Scientist: The binder covers a patch of strands and a short loop on pathogenesis-related protein class 10 from Senna tora.

Target sequence: MGVLTFEKEYTSSVPRDKLFNFLTKDYYQLLPKVAKPIHSVEHVGGSLHKINHVSDGERDSMLQKVEAIDEKNYRYKWSIEKGSDFPKNVEKKSFDTTLYEGPNGGSVAKITASYFYKGDIPPTQQEIQSGEDKGNALFKDIESYLTQTN

Starting minibinder: MEMSFRERFRRAAEEARSKDLEEAIEALVDAYLEALREGDEDAAFDIYLALEAALERLFREAGLSKEERFERQEEVDKAIASSQ

The predicted pose of the binder on its target:
């Protein structure tokens, strides 16, 4: 089992506390309202949620797990344990996010992403790009939603 | 009228007409609920994956279309959510 790890960063106008509270407390309940392709989310037990969505006109699902929440340090770890748009041989993606105060009362999210793959050959940037683009779009949808609410 | 998780599962199993697979699925449901009660998240995850795969096989053997199988799986997931 190999691991490809890299860091990424998002700057947001949403205050750190508001963003962290949404990600750790409201995310799975509000996700269908935040992201159009998502039609339902079910808490399937413990820290596991199943996300039901439409991808390219087809019904699909992914399974997400909350790994850890550290409210004191604004750190949140979670994973996608099963999903249809994984690169070939990737079995799991995990995300370790820390939020910082950002410019003008906003926030900065620093994310360490890890792709767990079978075999000796890691996924290429081209192979992961679609999933990364979807994650970027989701972050934008979250930001848009939160800037329109109190 | 709300139906229990086991009742919804039993109805799906009856459609499949496979007693050996039905018994395996019932055992997986019991193990899953026990893992959740014990707080064993790693076991719960592994058992849920096995349960999902067994249900998919049950629904395929019952002749359900892809969309029908998706809907049945959602019903099971909702029953799990309601039991918590």
């Amino acid at each position: 089992m190999g691991v490809l790890t890299f860091e990424k960063e998002y700057t947001s106008s949403v205050p750190r506390d508001k963003l962290f509270n949404f990600l750790t407390k409201d995310y799975y309940q509000l996700l269908p309202k935040v992201a159009k392709p998502i039609h339902s989310v079910e808490h399937v037990g413990g820290s596991l949620h199943k996300i039901n969505h439409v991808s390219d006109g087809e019904r699909d699902s992914m399974l997400q797990k909350v790994e850890a929440i550290d409210e004191k340090n604004y750190r949140y770890k979670w994973s996608i344990e099963k999903g249809s748009d994984f690169p070939k041989n990737v079995e799991k993606k995990s995300f370790d996010t820390t939020l910082y105060e950002g410019p003008n009362g906003g926030s900065v999210a620093k994310i360490t992403a890890s792709y767990f793959y079978k075999g000796d050959i890691p996924p290429t940037q081209q192979e992961i790009q679609s999933g990364e683009d979807k994650g970027n779009a989701l972050f934008k949808d979250i930001e848009s939603y939160l800037t329109q609410t109190n | 009228m709300e139906m229990s998780f086991r009742e919804r599962f039993r109805r799906a199993a009856e459609e499949a007409r496979s007693k050996d697979l039905e018994e395996a699925i019932e055992a997986l449901v019991d193990a899953y609920l026990e893992a959740l009660r014990e707080g064993d998240e790693d076991a719960a995850f592994d058992i849920y994956l096995a349960l999902e795969a067994a249900l998919e096989r049950l629904f395929r053997e019952a002749g359900l279309s892809k969309e029908e199988r998706f809907e049945r799986q959602e019903e099971v997931d909702k029953a799990i959510a309601s039991s918590q």

How do they fit together?

Colleague: Binder helices 2 and 3 meet the target's Val44 to Ser47, helix 3 also covers target Leu48 and Leu63, and helix 4 runs from target Arg59 to Glu42. These structures and all effects on binding are predictions, presumably reasonable but not measured. Each design mutates the template, the best design so far.

Scientist: Take E41L with F70N. Binder Glu41 touches target Gly46 and hydrogen-bonds to Ser47, while binder Phe70 rests on target Arg59 and Asp60.

Colleague: The pair is predicted to be very damaging, with no reliable binding pose. Leucine cannot make that hydrogen bond and asparagine offers little packing surface, so either could be responsible.

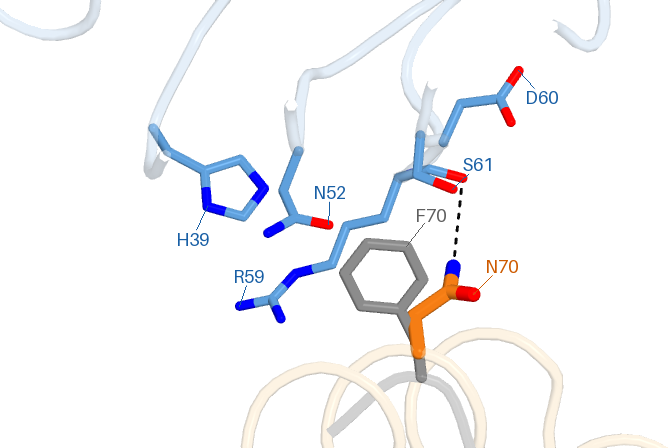
F70N beside target Asn52, Arg59 and Asp60, with the old side chain gray, the new one orange and target residues blue. The close-ups each come from a single predicted structure, whose polar contacts are dashed; the text goes by what most predictions agree on, which may be fewer bonds.

Scientist: And D42Y with Q73N? Binder Asp42 forms a salt bridge with target Lys65, and binder Gln73 grazes target Lys50.

Colleague: The modelled interaction gets much weaker, and the binder's placement is uncertain. Losing the charge opposite target Lys65 is a plausible cause.

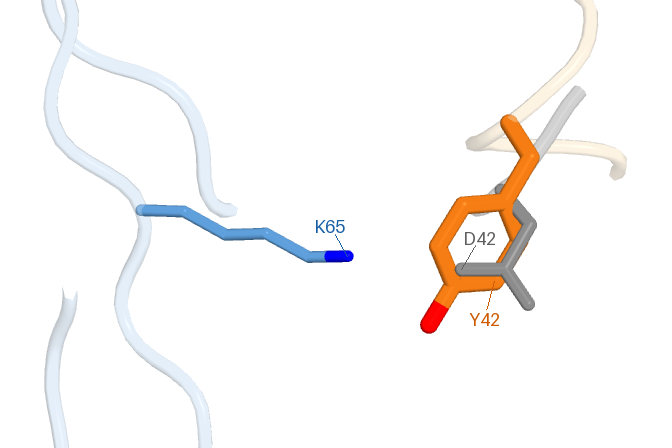
D42Y overlaid on the template pose, near target Lys65.

Scientist: What about Y48D and Q84N? Binder Tyr48 lies against target Val44 and Leu63 and hydrogen-bonds to Lys50. Binder Gln84 bonds to the backbone of target His43.

Colleague: The calculation disfavors them and settles on no clear pose. Aspartate probably suits that hydrophobic patch poorly, though the shorter residue 84 may contribute.

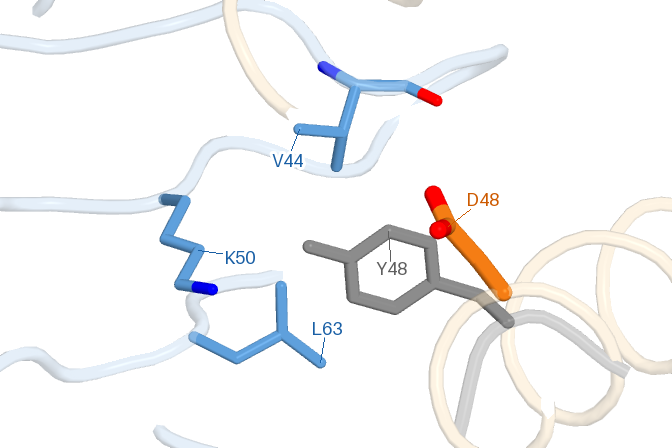
Y48D overlaid on the template pose, with target Val44, Lys50 and Leu63.

Scientist: Suppose F70N comes with F45Y, where binder Phe45 contacts target Leu48, Leu63 and Glu81.

Colleague: That is expected to reduce affinity. Without a trustworthy pose, the added hydroxyl cannot be separated from the lost ring at 70.

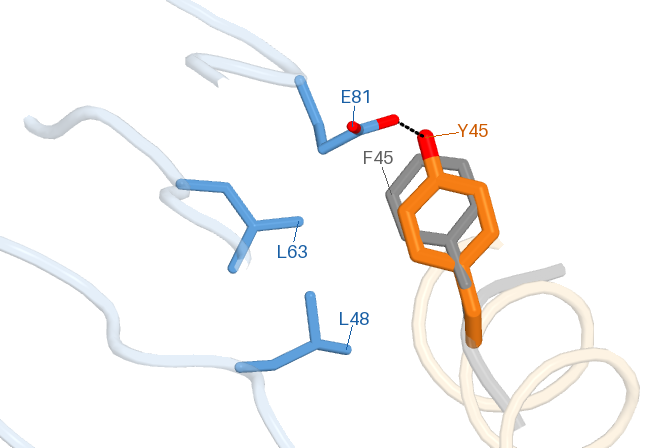
F45Y with target Leu48, Leu63 and Glu81.

Scientist: How does L49W fare alone? Binder Leu49 only brushes target Leu63 and Lys82.

Colleague: The modelled interface deteriorates and the docking becomes unclear. Tryptophan may be too large for the space.

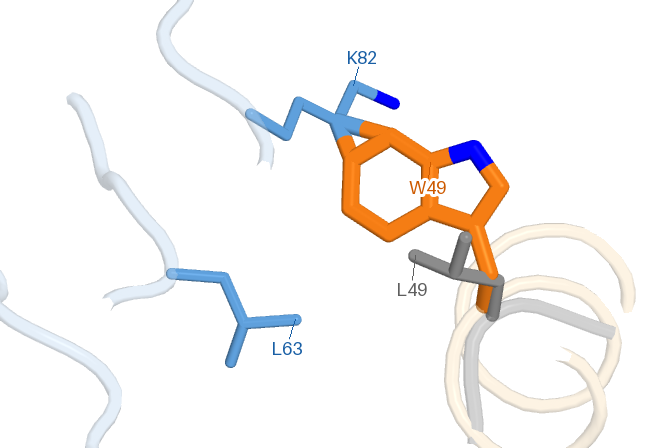
L49W near target Leu63 and Lys82.

Scientist: Consider E41I with E52R. Binder Glu41 holds the target loop, and binder Glu52 bridges target Lys50 and Lys82.

Colleague: They are strongly disfavored by the calculation, leaving no dependable pose. Arginine is likely repelled by both lysines, and isoleucine cannot bond to target Ser47.

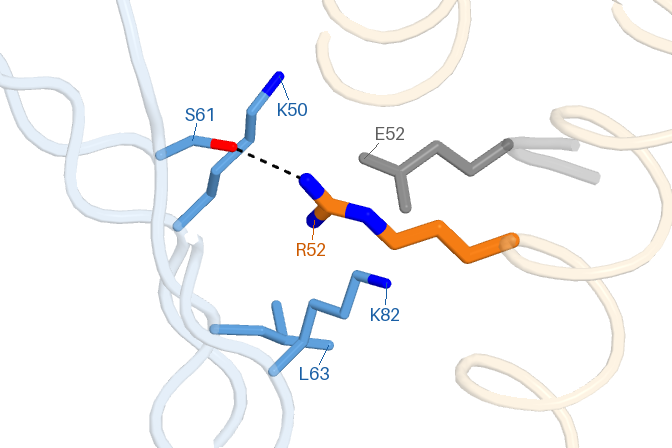
E52R with target Lys50, Leu63 and Lys82.

Scientist: And S4E with A81S? Binder Ser4 has no steady target contact, and binder Ala81 skims target Glu42 and His43.

Colleague: Both together are predicted to be tolerated, without gain, so the template stays. Their contacts are unchanged, suggesting peripheral positions.

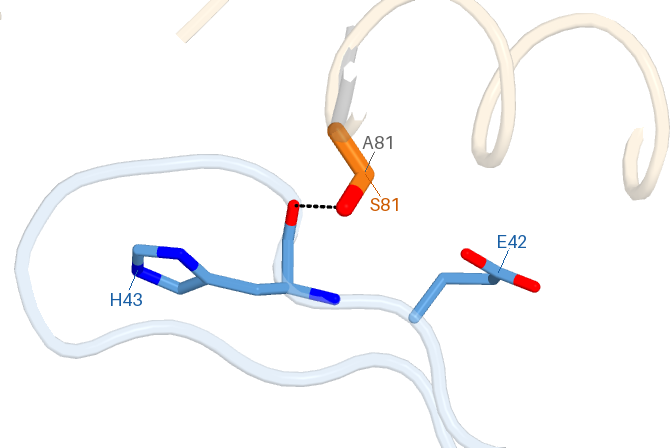
A81S beside target Glu42 and His43.

Scientist: What of E67Q, where binder Glu67 hardly reaches target Arg59?

Colleague: Predicted affinity is about the same, and the mutation is not kept. Glutamine is equally marginal there. Binder Tyr32 gains a backbone hydrogen bond to target Gly45, to no evident benefit.

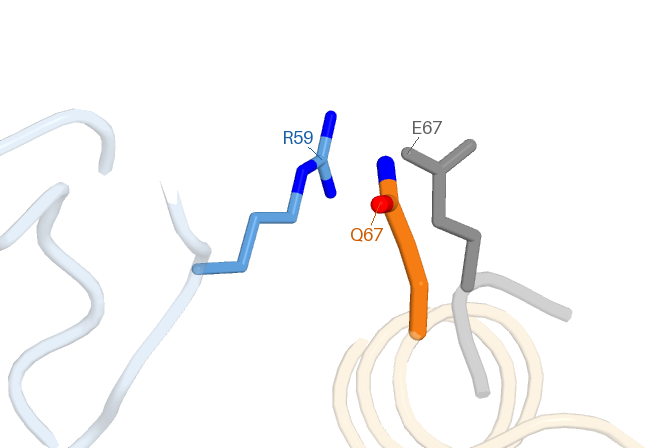
E67Q near target Arg59.

Scientist: Binder Glu71 also just grazes target Arg59. What does E71D do?

Colleague: It is expected to enhance affinity, and this design becomes the template. Asp71 forms a salt bridge with that arginine, perhaps because the shorter side chain places its charge better.

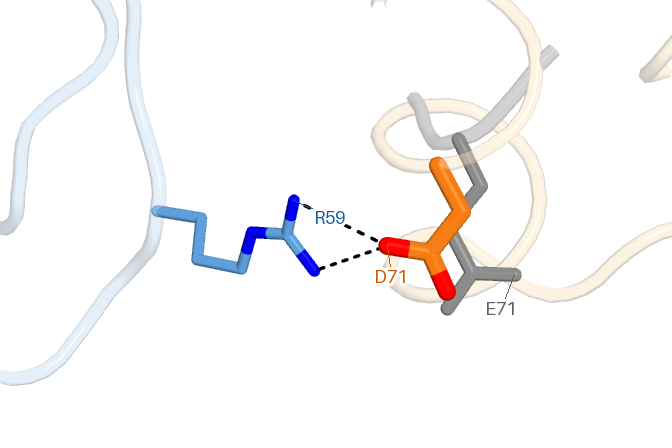
E71D with target Arg59.

Scientist: Then E41R with E67R? In this template, binder Glu41 bonds to the side chain and backbone of target Ser47, and binder Glu67 pairs with target Arg59.

Colleague: The modelled interaction weakens sharply, with no credible pose. One charge reversal probably disrupts the loop bonds, while the other sets arginine against arginine.

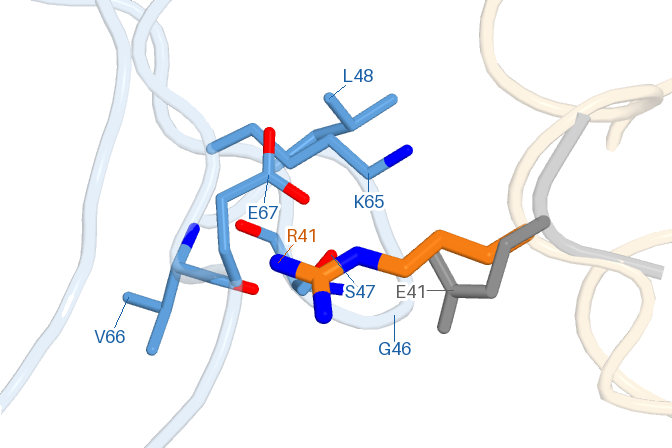
E41R overlaid on the template pose, near target Gly46, Ser47 and Lys65.

Scientist: What about E41H, at that same loop contact, with E74D? Binder Glu74 now hydrogen-bonds to target Ser40 and pairs with Arg59.

Colleague: This is predicted to be highly damaging, and the pose is unresolved. Histidine may not reproduce glutamate's bonds to the loop, although shortening residue 74 could also matter.

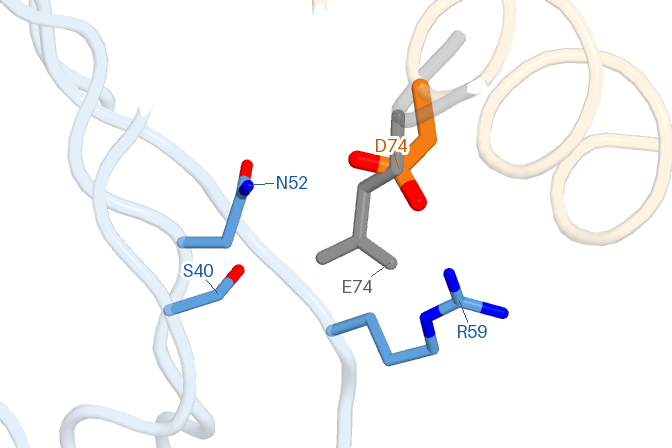
E74D with target Ser40, Asn52 and Arg59.

Scientist: Binder Ile80 sits against target Val44. How does I80A do?

Colleague: It is expected to reduce affinity greatly, and no convincing pose emerges. Alanine probably leaves a hydrophobic gap, against the target or among the binder's own helices.

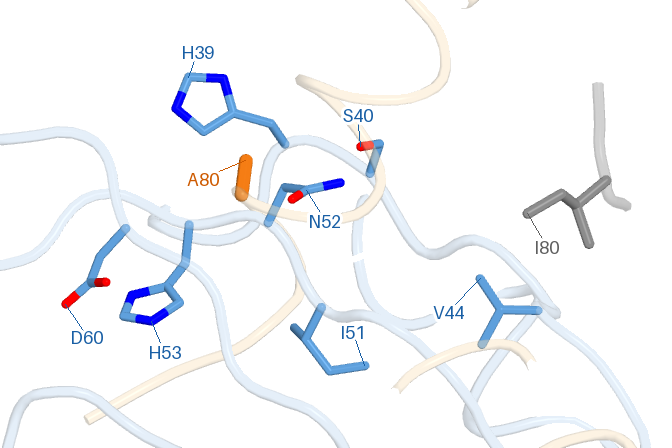
I80A overlaid on the template pose, with target Val44, His39 and Asn52 among the residues drawn.

Scientist: And F70Y with E74S? Binder Phe70 covers target Arg59 and Asp60, and binder Glu74 engages target Ser40 and Arg59.

Colleague: The modelled interface gets worse. Tyr70 adds hydrogen bonds to target His39 and the Asp60 backbone, but Ser74 scarcely reaches target Asn52. Binder Tyr48 also loses its bond to target Lys50. The new polar contacts apparently do not repay the losses.

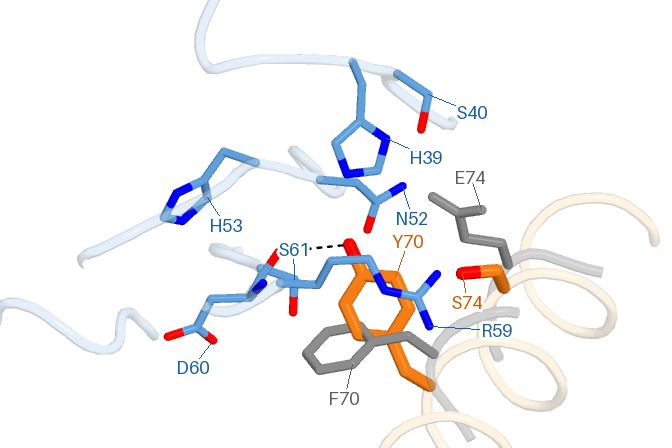
F70Y and E74S with target His39, Ser40, Asn52, Arg59 and Asp60.

Scientist: Take F45Y with D71N. Binder Phe45 touches target Leu48, Leu63 and Glu81, and binder Asp71 pairs with target Arg59.

Colleague: The calculation disfavors this design. Tyr45 bonds to target Glu81 but leaves Leu63, and Asn71 replaces the salt bridge with a hydrogen bond. Either trade could be costly.

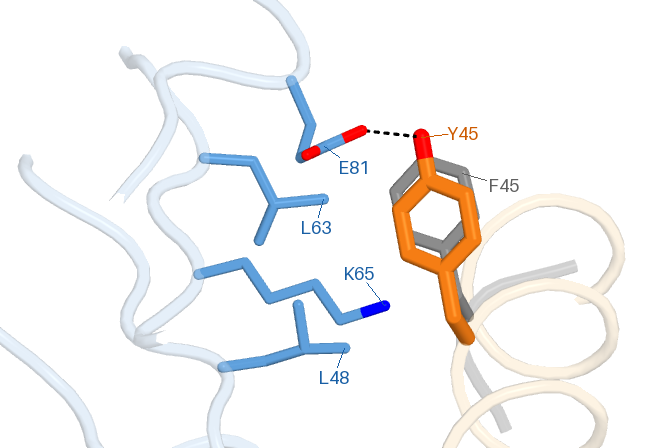
F45Y with target Leu48, Leu63, Lys65 and Glu81.

Scientist: What about L64M with E74I? Binder Leu64 is in a loop with no steady target contact, while binder Glu74 has its links to target Ser40 and Arg59.

Colleague: The modelled interaction gets much stronger, and both mutations enter the template. Ile74 lies on target Asn52, binder Phe70 gains target Asn52 and Val54, and Met64 stays off the interface. Salt bridges from binder Lys66 and Asp71 disappear, so nonpolar packing seems to be worth more here.

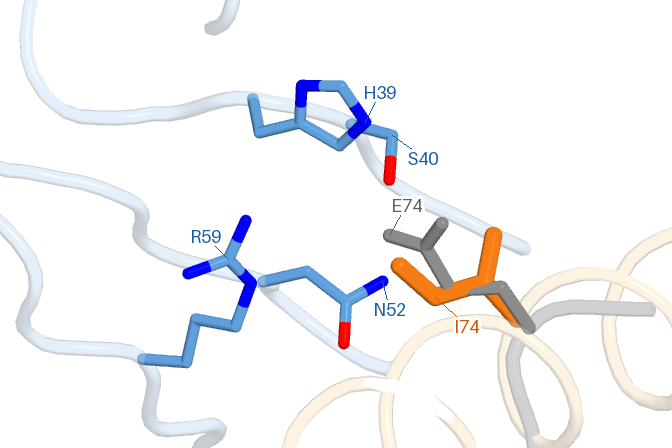
E74I with target His39, Ser40, Asn52 and Arg59.

Scientist: Suppose I74E replaces that isoleucine on target Asn52, alongside A35L, where binder Ala35 has no steady target contact.

Colleague: That is predicted to be severely damaging. Glu74 regains its polar partners, but binder Phe70 loses target Asn52 and Val54. Met64 is still present, which points to isoleucine as the source of the earlier gain, although Leu35 clouds the comparison even without touching the target.

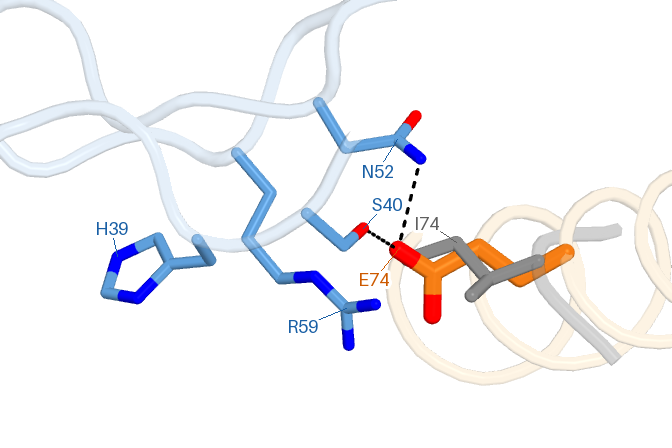
I74E with target His39, Ser40, Asn52 and Arg59.

Scientist: And Y48L with F70Q? Binder Tyr48 contacts target Val44, Leu63 and Lys50, and binder Phe70 spans target Asn52, Val54, Arg59 and Asp60.

Colleague: The modelled interface deteriorates badly, and the binder docks differently. Its Leu48 makes only glancing contacts, while Gln70 bonds to the backbone of target Gly57 and Arg59. The rings probably help set the binder's orientation.

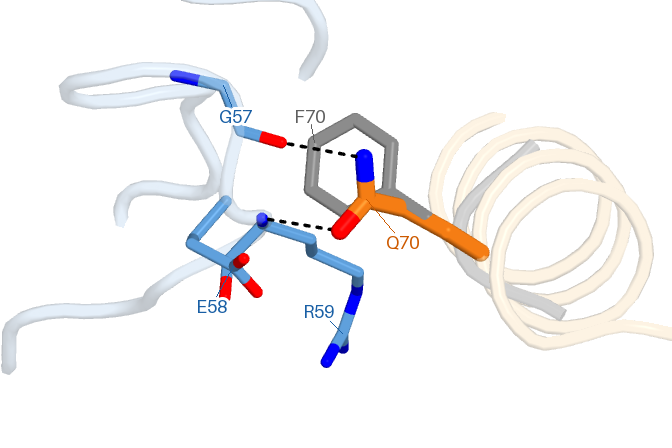
F70Q with target Gly57, Glu58 and Arg59, the two binders overlaid.

Scientist: How about F45A with I80L? Binder Phe45 lies on target Leu48, Leu63 and Glu81, and binder Ile80 on target Val44.

Colleague: The pair is predicted to be advantageous and joins the template. Ala45 still touches target Leu48 and Glu81, binder Leu49 takes over target Leu63, and binder Glu41 nestles against target Ser47. Leu80 only brushes target Val44, but keeps bulk that alanine lacked. Removing the ring may let helix 3 settle closer, though neither mutation is isolated.

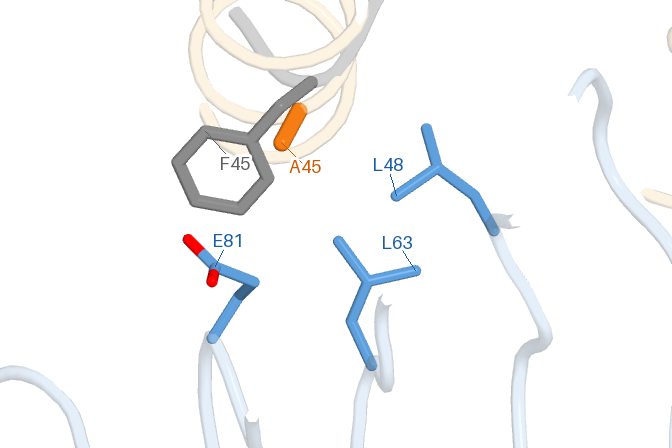
F45A with target Leu48, Leu63 and Glu81.

Scientist: And E52M with Q73K? Binder Glu52 pairs with target Lys50 and Lys82, and binder Gln73 lightly touches target Lys50.

Colleague: They are expected to reduce affinity substantially. Met52 touches target Leu63, Lys73 approaches the like charge of target Lys82, and the pose shifts, costing binder Leu36 and Glu41 contacts around the target loop. Those lysines likely need an acidic partner.

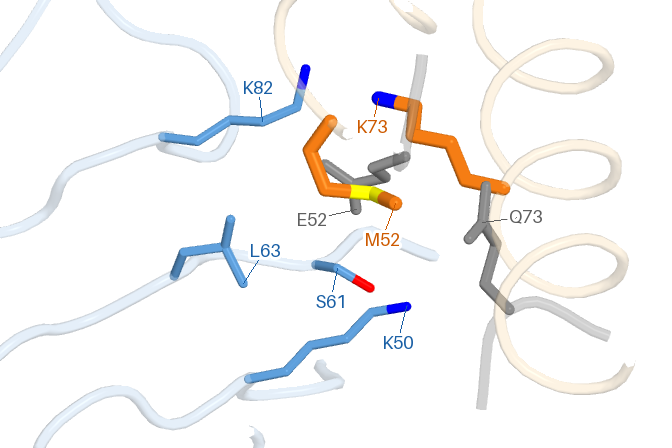
E52M and Q73K with target Lys50, Leu63 and Lys82.

Scientist: Which design is best overall?

Colleague: The one carrying F45A, L64M, E71D, E74I and I80L. Its predicted interface is confident and far better than the starting one.

Final sequence: MEMSFRERFRRAAEEARSKDLEEAIEALVDAYLEALREGDEDAAADIYLALEAALERLFREAGMSKEERFDRQIEVDKALASSQ

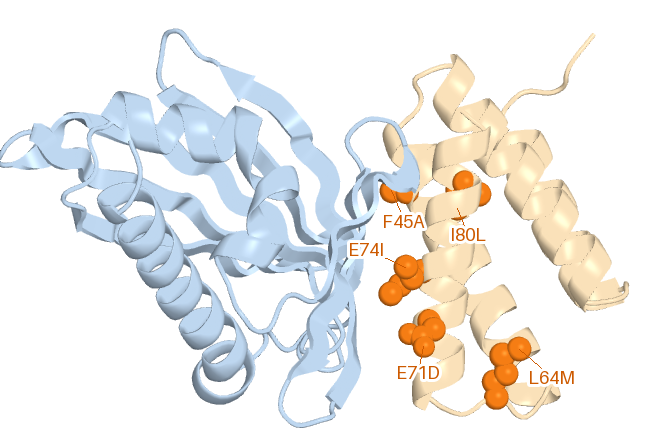
The final complex, with the target pale blue, the binder pale orange and side chains that differ from the start as orange spheres.

Scientist: So what does this target want from a binder?

Colleague: The predictions favor hydrophobic packing flanked by acids. On the binder, that means Tyr48 over target Val44 and Leu63, Phe70 and Ile74 around target Asn52, and a bulky aliphatic residue at 80. Alanine suffices at 45, at least alongside Leu80.

Binder Glu41 holds target Ser47, and every design replacing it fares far worse, though always with a second mutation. Binder Asp42 faces target Lys65, and binder Glu52 and Asp77 meet target Lys50, with Glu52 also reaching Lys82. Asp71 is favored too, although its salt bridge does not persist.

The calculations argue against positive charges facing the target's lysines or Arg59, tryptophan at binder 49, alanine at 80, and trading the packing at 48, 70 or 74 for polar side chains.